The target is ferredoxin:thioredoxin reductase: MNPDKRKEALRYFFQRVIEPLGYKFSPDKEMVDFLLEQEVKLEQKHGIPYCPCQPIIGEREEDIKIICPCIPFHRKHFDAMKRCWCNLYVHKDVTEPNKLKQIPITEIEGL

The starting binder is a nanobody, numbered sequentially along its chain: EVQLVESGGGVVQPGGSLRLSCAASGFGGNILSNYWYRQAAGIERELIASIGMGGRADYVKSVKGRFTISRDNSENTMYLQMNSLRAEDTGLYYCATSPEIVGDDESDLHWGQGTLVTVSS

Backbone model:
Amino acid sequence: MNPDKRKEALRYFFQRVIEPLGYKFSPDKEMVDFLLEQEVKLEQKHGIPYCPCQPIIGEREEDIKIICPCIPFHRKHFDAMKRCWCNLYVHKDVTEPNKLKQIPITEIEGL
Amino acid sequence: EVQLVESGGGVVQPGGSLRLSCAASGFGGNILSNYWYRQAAGIERELIASIGMGGRADYVKSVKGRFTISRDNSENTMYLQMNSLRAEDTGLYYCATSPEIVGDDESDLHWGQGTLVTVSS
Repeated sequence: MNPDKRKEALRYFFQRVIEPLGYKFSPDKEMVDFLLEQEVKLEQKHGIPYCPCQPIIGEREEDIKIICPCIPFHRKHFDAMKRCWCNLYVHKDVTEPNKLKQIPITEIEGL
Repeated sequence: EVQLVESGGGVVQPGGSLRLSCAASGFGGNILSNYWYRQAAGIERELIASIGMGGRADYVKSVKGRFTISRDNSENTMYLQMNSLRAEDTGLYYCATSPEIVGDDESDLHWGQGTLVTVSS
């Protein structure tokens, strides 16, 4: 399949998954395009569009947690940050994605 | 231009601990993955730990449970805490970083100069 056509198919599919969860693609369109290109490469290599910024360990129970979009597995953490790990997805109300920071998991405890 | 500077190497007795640091500068985009490699005399460089932007880590069997990789994204710094050191851990330790897919092709990595760890009584 043409990589550009596959990228747009993944974009469409991911959009439909994240919108009911209250998320959208980041307004940083060039970064989003780059990350989706990485998703196509990951899907071609592994058969699954894994997260482009987290290691694949080779253990099924751990690796299912990083299948893109991984929002349900990390819901509390992502809601606190208003973003996913690599900033591909941001909460629907975010307008300045570059101001979002990652929060260590220890600071999330108690949410 | 990306530059990686390792520090924290030294001489330590078996069973001791060291903490290596890797400071990145000049990186204009996202750092997707960070790695530690090591090279003992006479053998090929080996990947020993990797960490992603979200803090998910993976280790080779020989260091798992003894070494801990971590990163501070606000300082663009990665660490390797090495505990229960053994003579076989002696070697030159390199940090590496990738702006692309985690744990992929070594030819696309940016490398530091290395820091020497010697485990000797």

Every structure and binding outcome here is a computational prediction, not a measurement.

Could swapping glycine 52 to asparagine, arginine 56 to isoleucine and valine 102 to tryptophan tighten the binder's hold? In CDR2, Gly52 grazes target Cys53, Gln54 and Pro55, against which CDR3's Val102 packs. Binder Arg56 lies against target Gln54, Pro55, Ile57, Glu62 and Ile66, hydrogen-bonds to the backbone there and salt-bridges Asp63.

Result: No, the predicted hold is far looser, with no reliable binding position. Losing arginine's polar contacts may contribute. The starting design remains the incumbent, the best so far.

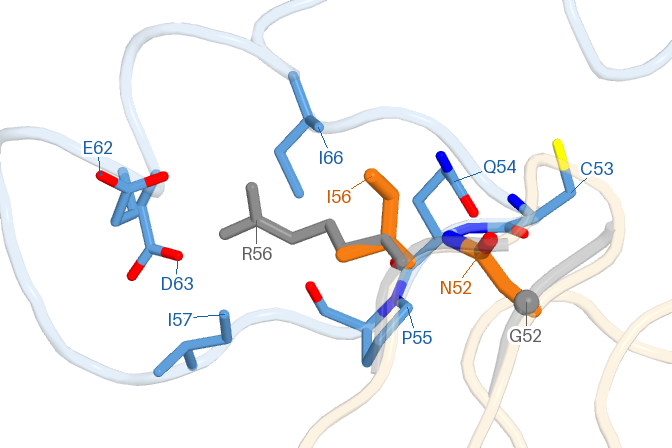
Arginine 56 to isoleucine and glycine 52 to asparagine, overlaid on the earlier pose, with old side chains gray, new ones orange and target residues, including Gln54 and Asp63, blue. Here and below, any dashes link polar atoms that lie close in one sampled model; only those that persist from model to model count as bonds in the text.

True or false: swapping asparagine 30 to serine, glycine 52 to asparagine and glycine 54 to serine weakens binding? CDR1's Asn30 brushes target Met31, binder Gly52 skims target Cys53 to Pro55, and binder Gly54 makes a backbone hydrogen bond with target Gln54.

Result: True, predicted binding is far weaker, and the new contacts are uncertain. Both variants so far carry Asn52, making it a suspect.

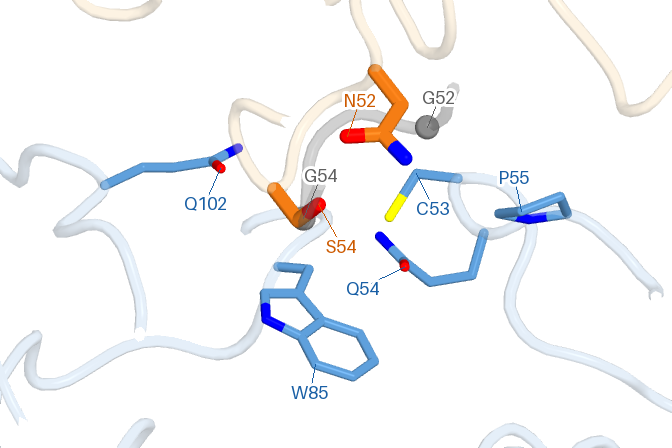
Glycine 54 to serine and glycine 52 to asparagine, near target Gln54 and Trp85.

Does swapping methionine 53 to leucine, arginine 56 to alanine and aspartate 104 to glutamate lose or gain affinity? Binder Met53 rests against target Cys53 and Cys86, with backbone hydrogen bonds to Cys53 and Gln102. Binder Arg56 and Asp104 salt-bridge target Asp63 and Lys45, respectively.

Result: It loses much predicted affinity and cannot be placed confidently. Alanine lacks arginine's reach and charge, and branched leucine may fit worse than flexible methionine.

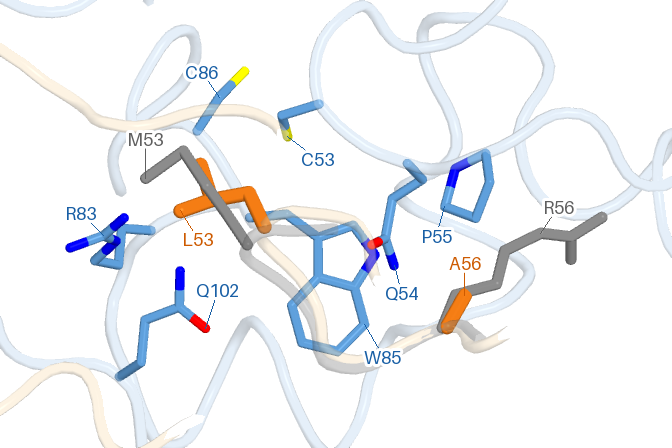
Arginine 56 to alanine and methionine 53 to leucine, overlaid on the earlier pose near target Cys53, Pro55 and Cys86.

Is a variant with leucine 32 to tryptophan, glycine 52 to alanine and valine 102 to leucine better, worse or the same? Binder Leu32 contacts target Cys53, while binder Val102 meets target Cys53 to Pro55, the stretch Gly52 grazes.

Result: Far worse than the incumbent in predicted binding, with no dependable pose. All three swaps add bulk around target Cys53, so crowding is plausible.

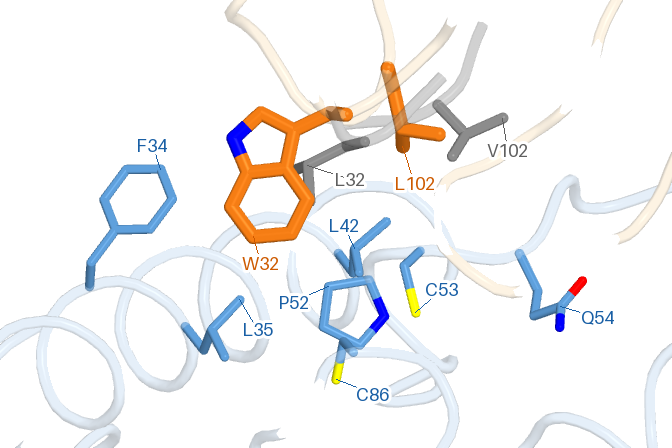
Leucine 32 to tryptophan and valine 102 to leucine, near target Phe34, Pro52 and Cys53.

In which direction do glycine 52 to leucine, glycine 55 to alanine and isoleucine 101 to leucine push binding? Both binder glycines lightly touch target Gln54, and binder Ile101 sits against target Gln38 and Leu42 on a helix.

Result: Sharply downward in the prediction, leaving the contacts unresolved. Glycine permits backbone shapes that other residues resist, and CDR2 may need one of them.

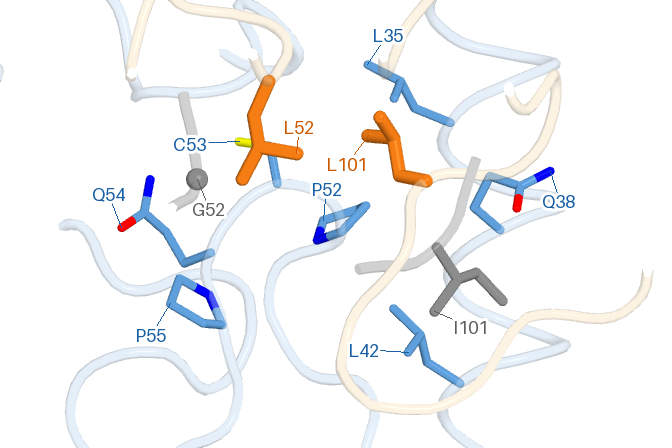
Isoleucine 101 to leucine and glycine 52 to leucine, near target Gln38, Leu42 and Cys53.

How does a variant with glycine 52 to threonine, methionine 53 to tryptophan and aspartate 58 to tyrosine compare with the incumbent? Binder Gly52 skims target Cys53 to Pro55, Met53 meets target Cys53 and Cys86, and Asp58 leans on target Ile57.

Result: It is predicted to underperform badly, without a trustworthy pose. Three larger side chains may keep CDR2 from approaching the target's backbone.

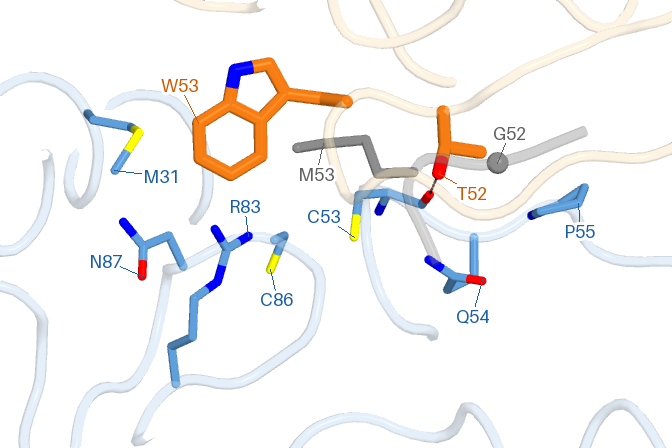
Methionine 53 to tryptophan and glycine 52 to threonine, near target Cys53 and Cys86.

Could glycine 52 to isoleucine, isoleucine 101 to methionine and valine 102 to leucine give a tighter hold? Binder Gly52 and Val102 face target Cys53 to Pro55, and binder Ile101 contacts target Gln38 and Leu42.

Result: No, the modelled hold is much looser and the placement uncertain. The CDR3 swaps stay hydrophobic, so their shape, or the loss of Gly52, may be responsible.

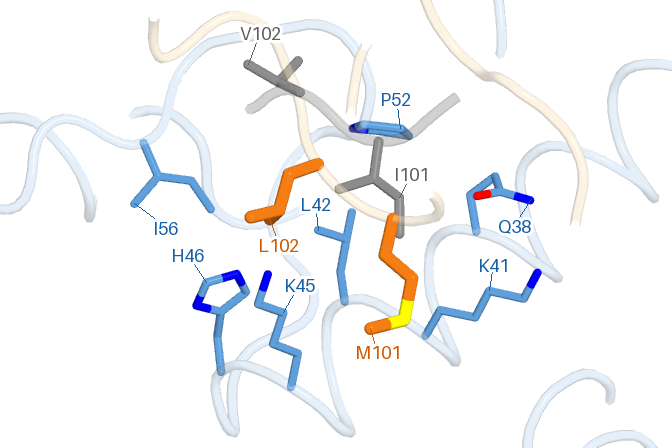
Isoleucine 101 to methionine and valine 102 to leucine, near target Gln38, Leu42 and Lys45.

True or false: glycine 52 to valine, alanine 57 to leucine and aspartate 58 to asparagine make a weaker binder? Binder Gly52 and Ala57 both brush target Pro55, and Ala57 also grazes target Ile57, where binder Asp58 rests.

Result: True, it is predicted to be weaker, though the drop is smaller than the earlier ones. No reliable contacts explain it, but replacing Gly52 again accompanies a loss.

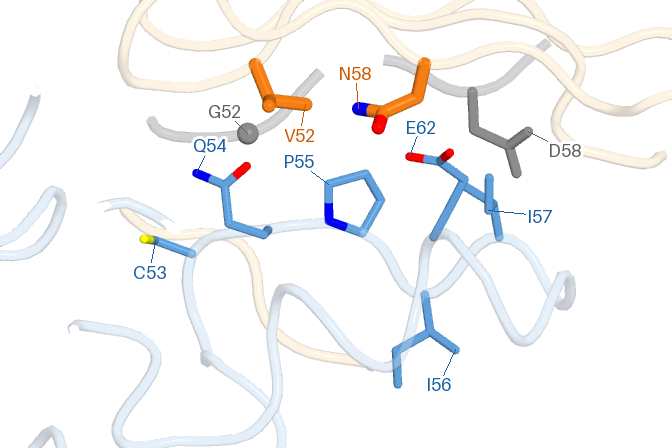
Glycine 52 to valine and aspartate 58 to asparagine, near target Pro55 and Ile57.

Is affinity lost or gained with glycine 54 to serine, proline 99 to threonine and glutamate 100 to aspartate? Binder Gly54 has its backbone hydrogen bond with target Gln54, Pro99 grazes target Phe34, and Glu100 salt-bridges target Lys41.

Result: Predicted affinity rises, and all three swaps enter the incumbent. Ser54 hydrogen-bonds to target Gln54, nestles against Gln54 and Trp85, and pairs backbone to backbone with target Ile105. Thr99 still grazes Phe34, while Asp100 drops the salt bridge and just brushes target Gln38.

The contacts suggest that a small hydroxyl side chain suits the glutamine's amide, though no swap is isolated. Ser54 also appeared in a weaker variant, where its companions were probably at fault.

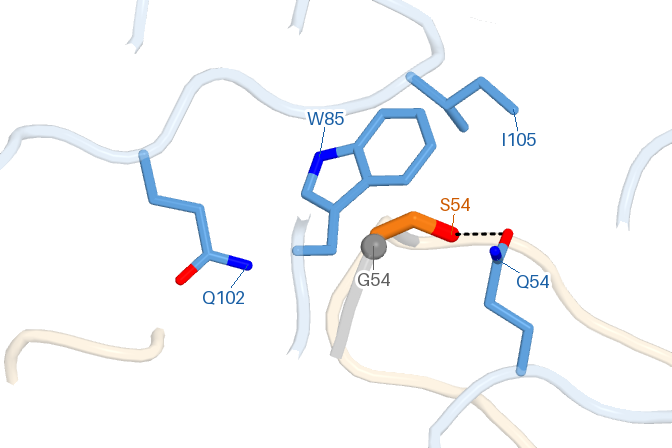
Glycine 54 to serine, near target Gln54, Trp85 and Ile105.

Is binding better, worse or the same with arginine 56 to tyrosine, alanine 57 to threonine and aspartate 58 to tyrosine? Binder Arg56 bonds to target Pro55, Glu62 and Asp63, while binder Ala57 skims target Ile57 and Asp58 packs against it.

Result: Far worse by prediction, with no settled pose. Two aromatic rings replace charged residues, which may suit this partly acidic target loop poorly.

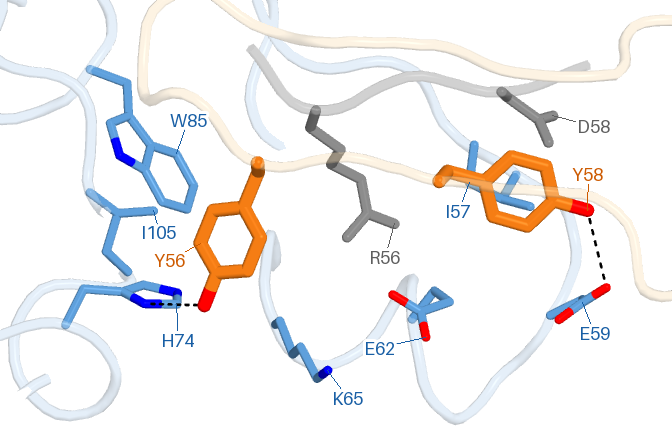
Arginine 56 to tyrosine and aspartate 58 to tyrosine, near target Ile57 and Glu62.

Which way do serine 54 to isoleucine, glycine 55 to isoleucine and isoleucine 101 to histidine push binding? Binder Ser54 bonds to target Gln54 and Ile105, Gly55 grazes that isoleucine, and binder Ile101 now contacts target Gln38, Lys41, Leu42 and Pro52.

Result: Steeply downward, as computed, and the interface is uncertain. Removing serine's hydroxyl, enlarging CDR2 and putting a polar ring beside target Leu42 could each hurt.

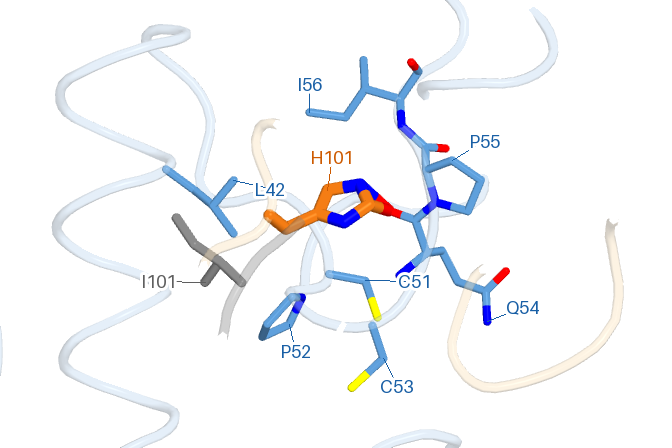
Isoleucine 101 to histidine, near target Leu42 and Pro52.

How does the binder fare with isoleucine 101 to valine and valine 102 to isoleucine? Ile101 sits among target Gln38, Lys41, Leu42 and Pro52, and Val102 lies on target Cys53 to Pro55.

Result: It is predicted to outperform the incumbent, and both swaps are kept. Val101 retains those neighbors and adds a backbone hydrogen bond with Gln38. Ile102 packs against target Lys41 instead, and binder Leu32 gains contact with target Pro52. Moving one carbon's worth of bulk between neighbors may seat CDR3 better against the helix.

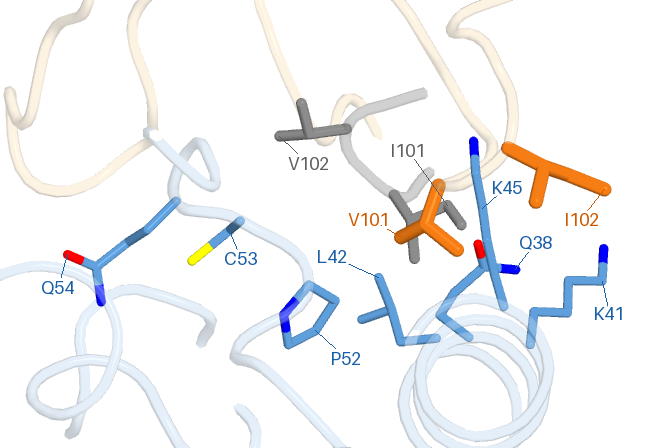
Isoleucine 101 to valine and valine 102 to isoleucine, near target Gln38, Lys41 and Leu42.

Could glycine 52 to alanine and aspartate 100 to threonine tighten the hold? Binder Gly52 still grazes target Cys53 to Pro55, and in this incumbent Asp100 lies against target Lys41 and salt-bridges it.

Result: No, the expected hold is far looser, with no reliable placement. Neutral threonine cannot form the salt bridge, and even a methyl group may be too much at position 52.

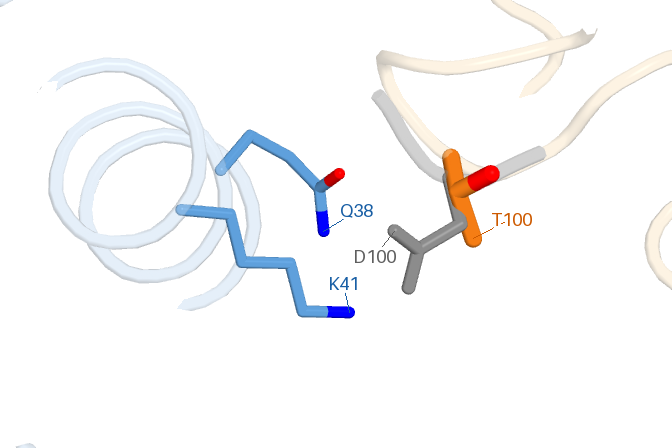
Aspartate 100 to threonine, near target Gln38 and Lys41.

True or false: asparagine 30 to methionine, serine 54 to arginine and aspartate 100 to glutamine weaken binding? Binder Asn30 now rests on target Phe34, Ser54 sits among target Gln54, Trp85 and Ile105, and Asp100 pairs with target Lys41.

Result: True, computed binding is much weaker and the pose doubtful. Arginine may be too long for serine's niche, and glutamine offers the lysine no opposite charge.

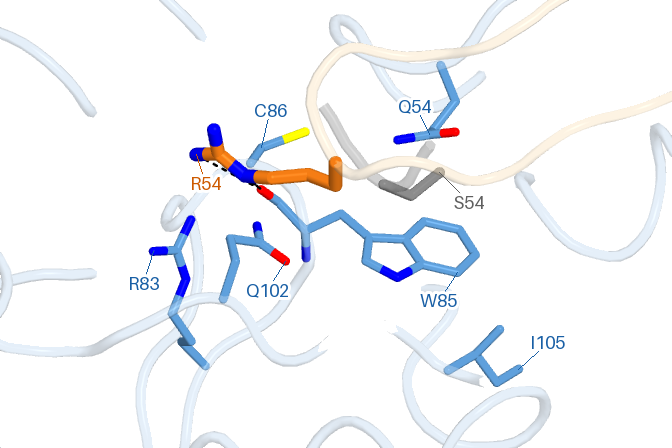
Serine 54 to arginine, near target Gln54, Trp85 and Ile105.

Does swapping asparagine 30 to leucine, serine 54 to phenylalanine and valine 101 to tyrosine lose or gain affinity? Binder Asn30 contacts target Phe34, Ser54 bonds to target Gln54 and Ile105, and Val101 fits between the target's helix and Pro52.

Result: Predicted affinity falls greatly, and no contacts can be trusted. Aromatic rings may overfill two sites occupied by small residues.

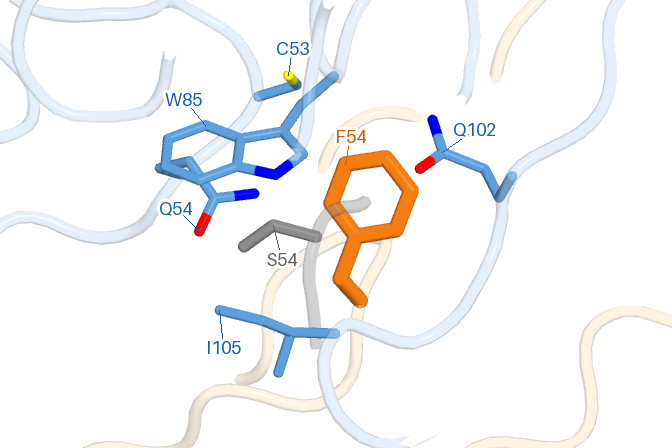
Serine 54 to phenylalanine, near target Gln54, Trp85 and Ile105.

Is a variant with leucine 32 to isoleucine and aspartate 58 to phenylalanine better, worse or the same? Binder Leu32 now meets target Phe34, Gln38 and Pro52, and binder Asp58 leans on target Ile57.

Result: Far worse in modelled binding, with no dependable pose to show why. Either the shifted branch at position 32 or the ring at 58 could disturb the fit.

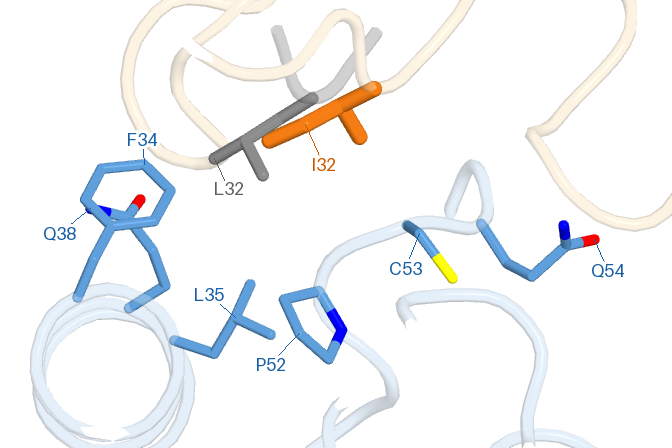
Leucine 32 to isoleucine, near target Phe34, Gln38 and Pro52.

In which direction do glycine 29 to asparagine, asparagine 30 to arginine and glycine 103 to valine push binding? Neither binder glycine touches the target consistently, while Asn30 rests on target Phe34.

Result: Upward in the prediction, and all three swaps are kept. Asn29 hydrogen-bonds to target Asp28 and lies against Met31, Arg30 stays on target Phe34, and Val103 makes no lasting contact. CDR1's added foothold may explain the gain, although the swaps are not separated.

Elsewhere, binder Met53 gains packing with target Cys86, Ser54 a backbone bond with target Cys53, and Ile102 packing with target Lys45. In exchange, binder Leu32 leaves target Pro52, and target Gln54 loses its hydrogen bond with Ser54 and its packing with Arg56.

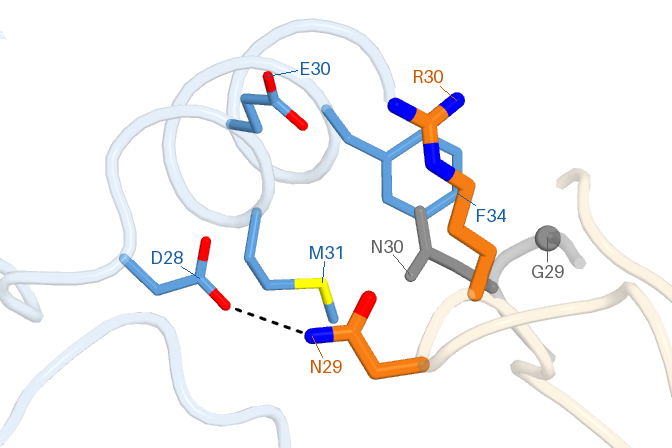
Asparagine 30 to arginine and glycine 29 to asparagine, near target Asp28, Met31 and Phe34.

This last variant is the best overall, with a confidently modelled interface and far better predicted binding than the start: EVQLVESGGGVVQPGGSLRLSCAASGFGNRILSNYWYRQAAGIERELIASIGMSGRADYVKSVKGRFTISRDNSENTMYLQMNSLRAEDTGLYYCATSTDVIVDDESDLHWGQGTLVTVSS

It carries Asn29, Arg30, Ser54, Thr99, Asp100, Val101, Ile102 and Val103 as its changes.

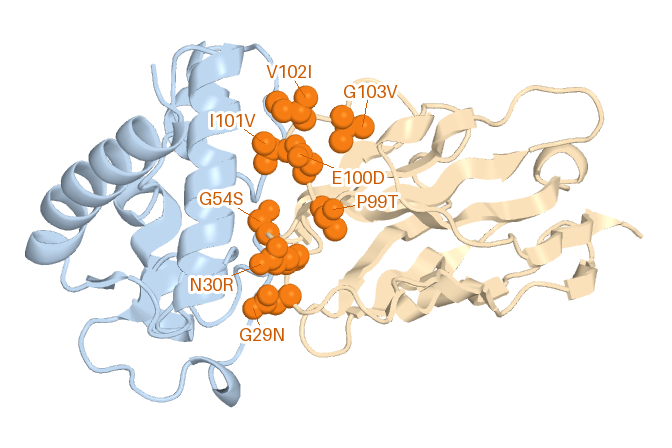
The whole final complex, with the target pale blue, the binder pale orange and side chains that differ from the start as orange spheres.

What does this target want from a binder? Against its loops, the predictions favor a compact CDR2 that pairs backbone to backbone. Flexible Met53 lies against target Cys53 and Cys86, small Ser54 bonds to target Cys53 and Ile105, and long Arg56 covers target Pro55 and Ile57. Framework Asn73 adds a hydrogen bond to target Gln102.

Along the helical face, they favor modest aliphatic side chains at binder positions 32, 101 and 102, with acids at 100 and 104 for target Lys41 and Lys45. In CDR1, polar Asn29 reaches target Asp28, and Arg30 rests on target Phe34.

The predictions disfavor replacing binder Gly52, Met53 or Arg56, placing large residues at 54, and putting aromatic rings at 58 or 101. Each warning comes from combined swaps, so it describes a recurring pattern whose individual causes remain uncertain.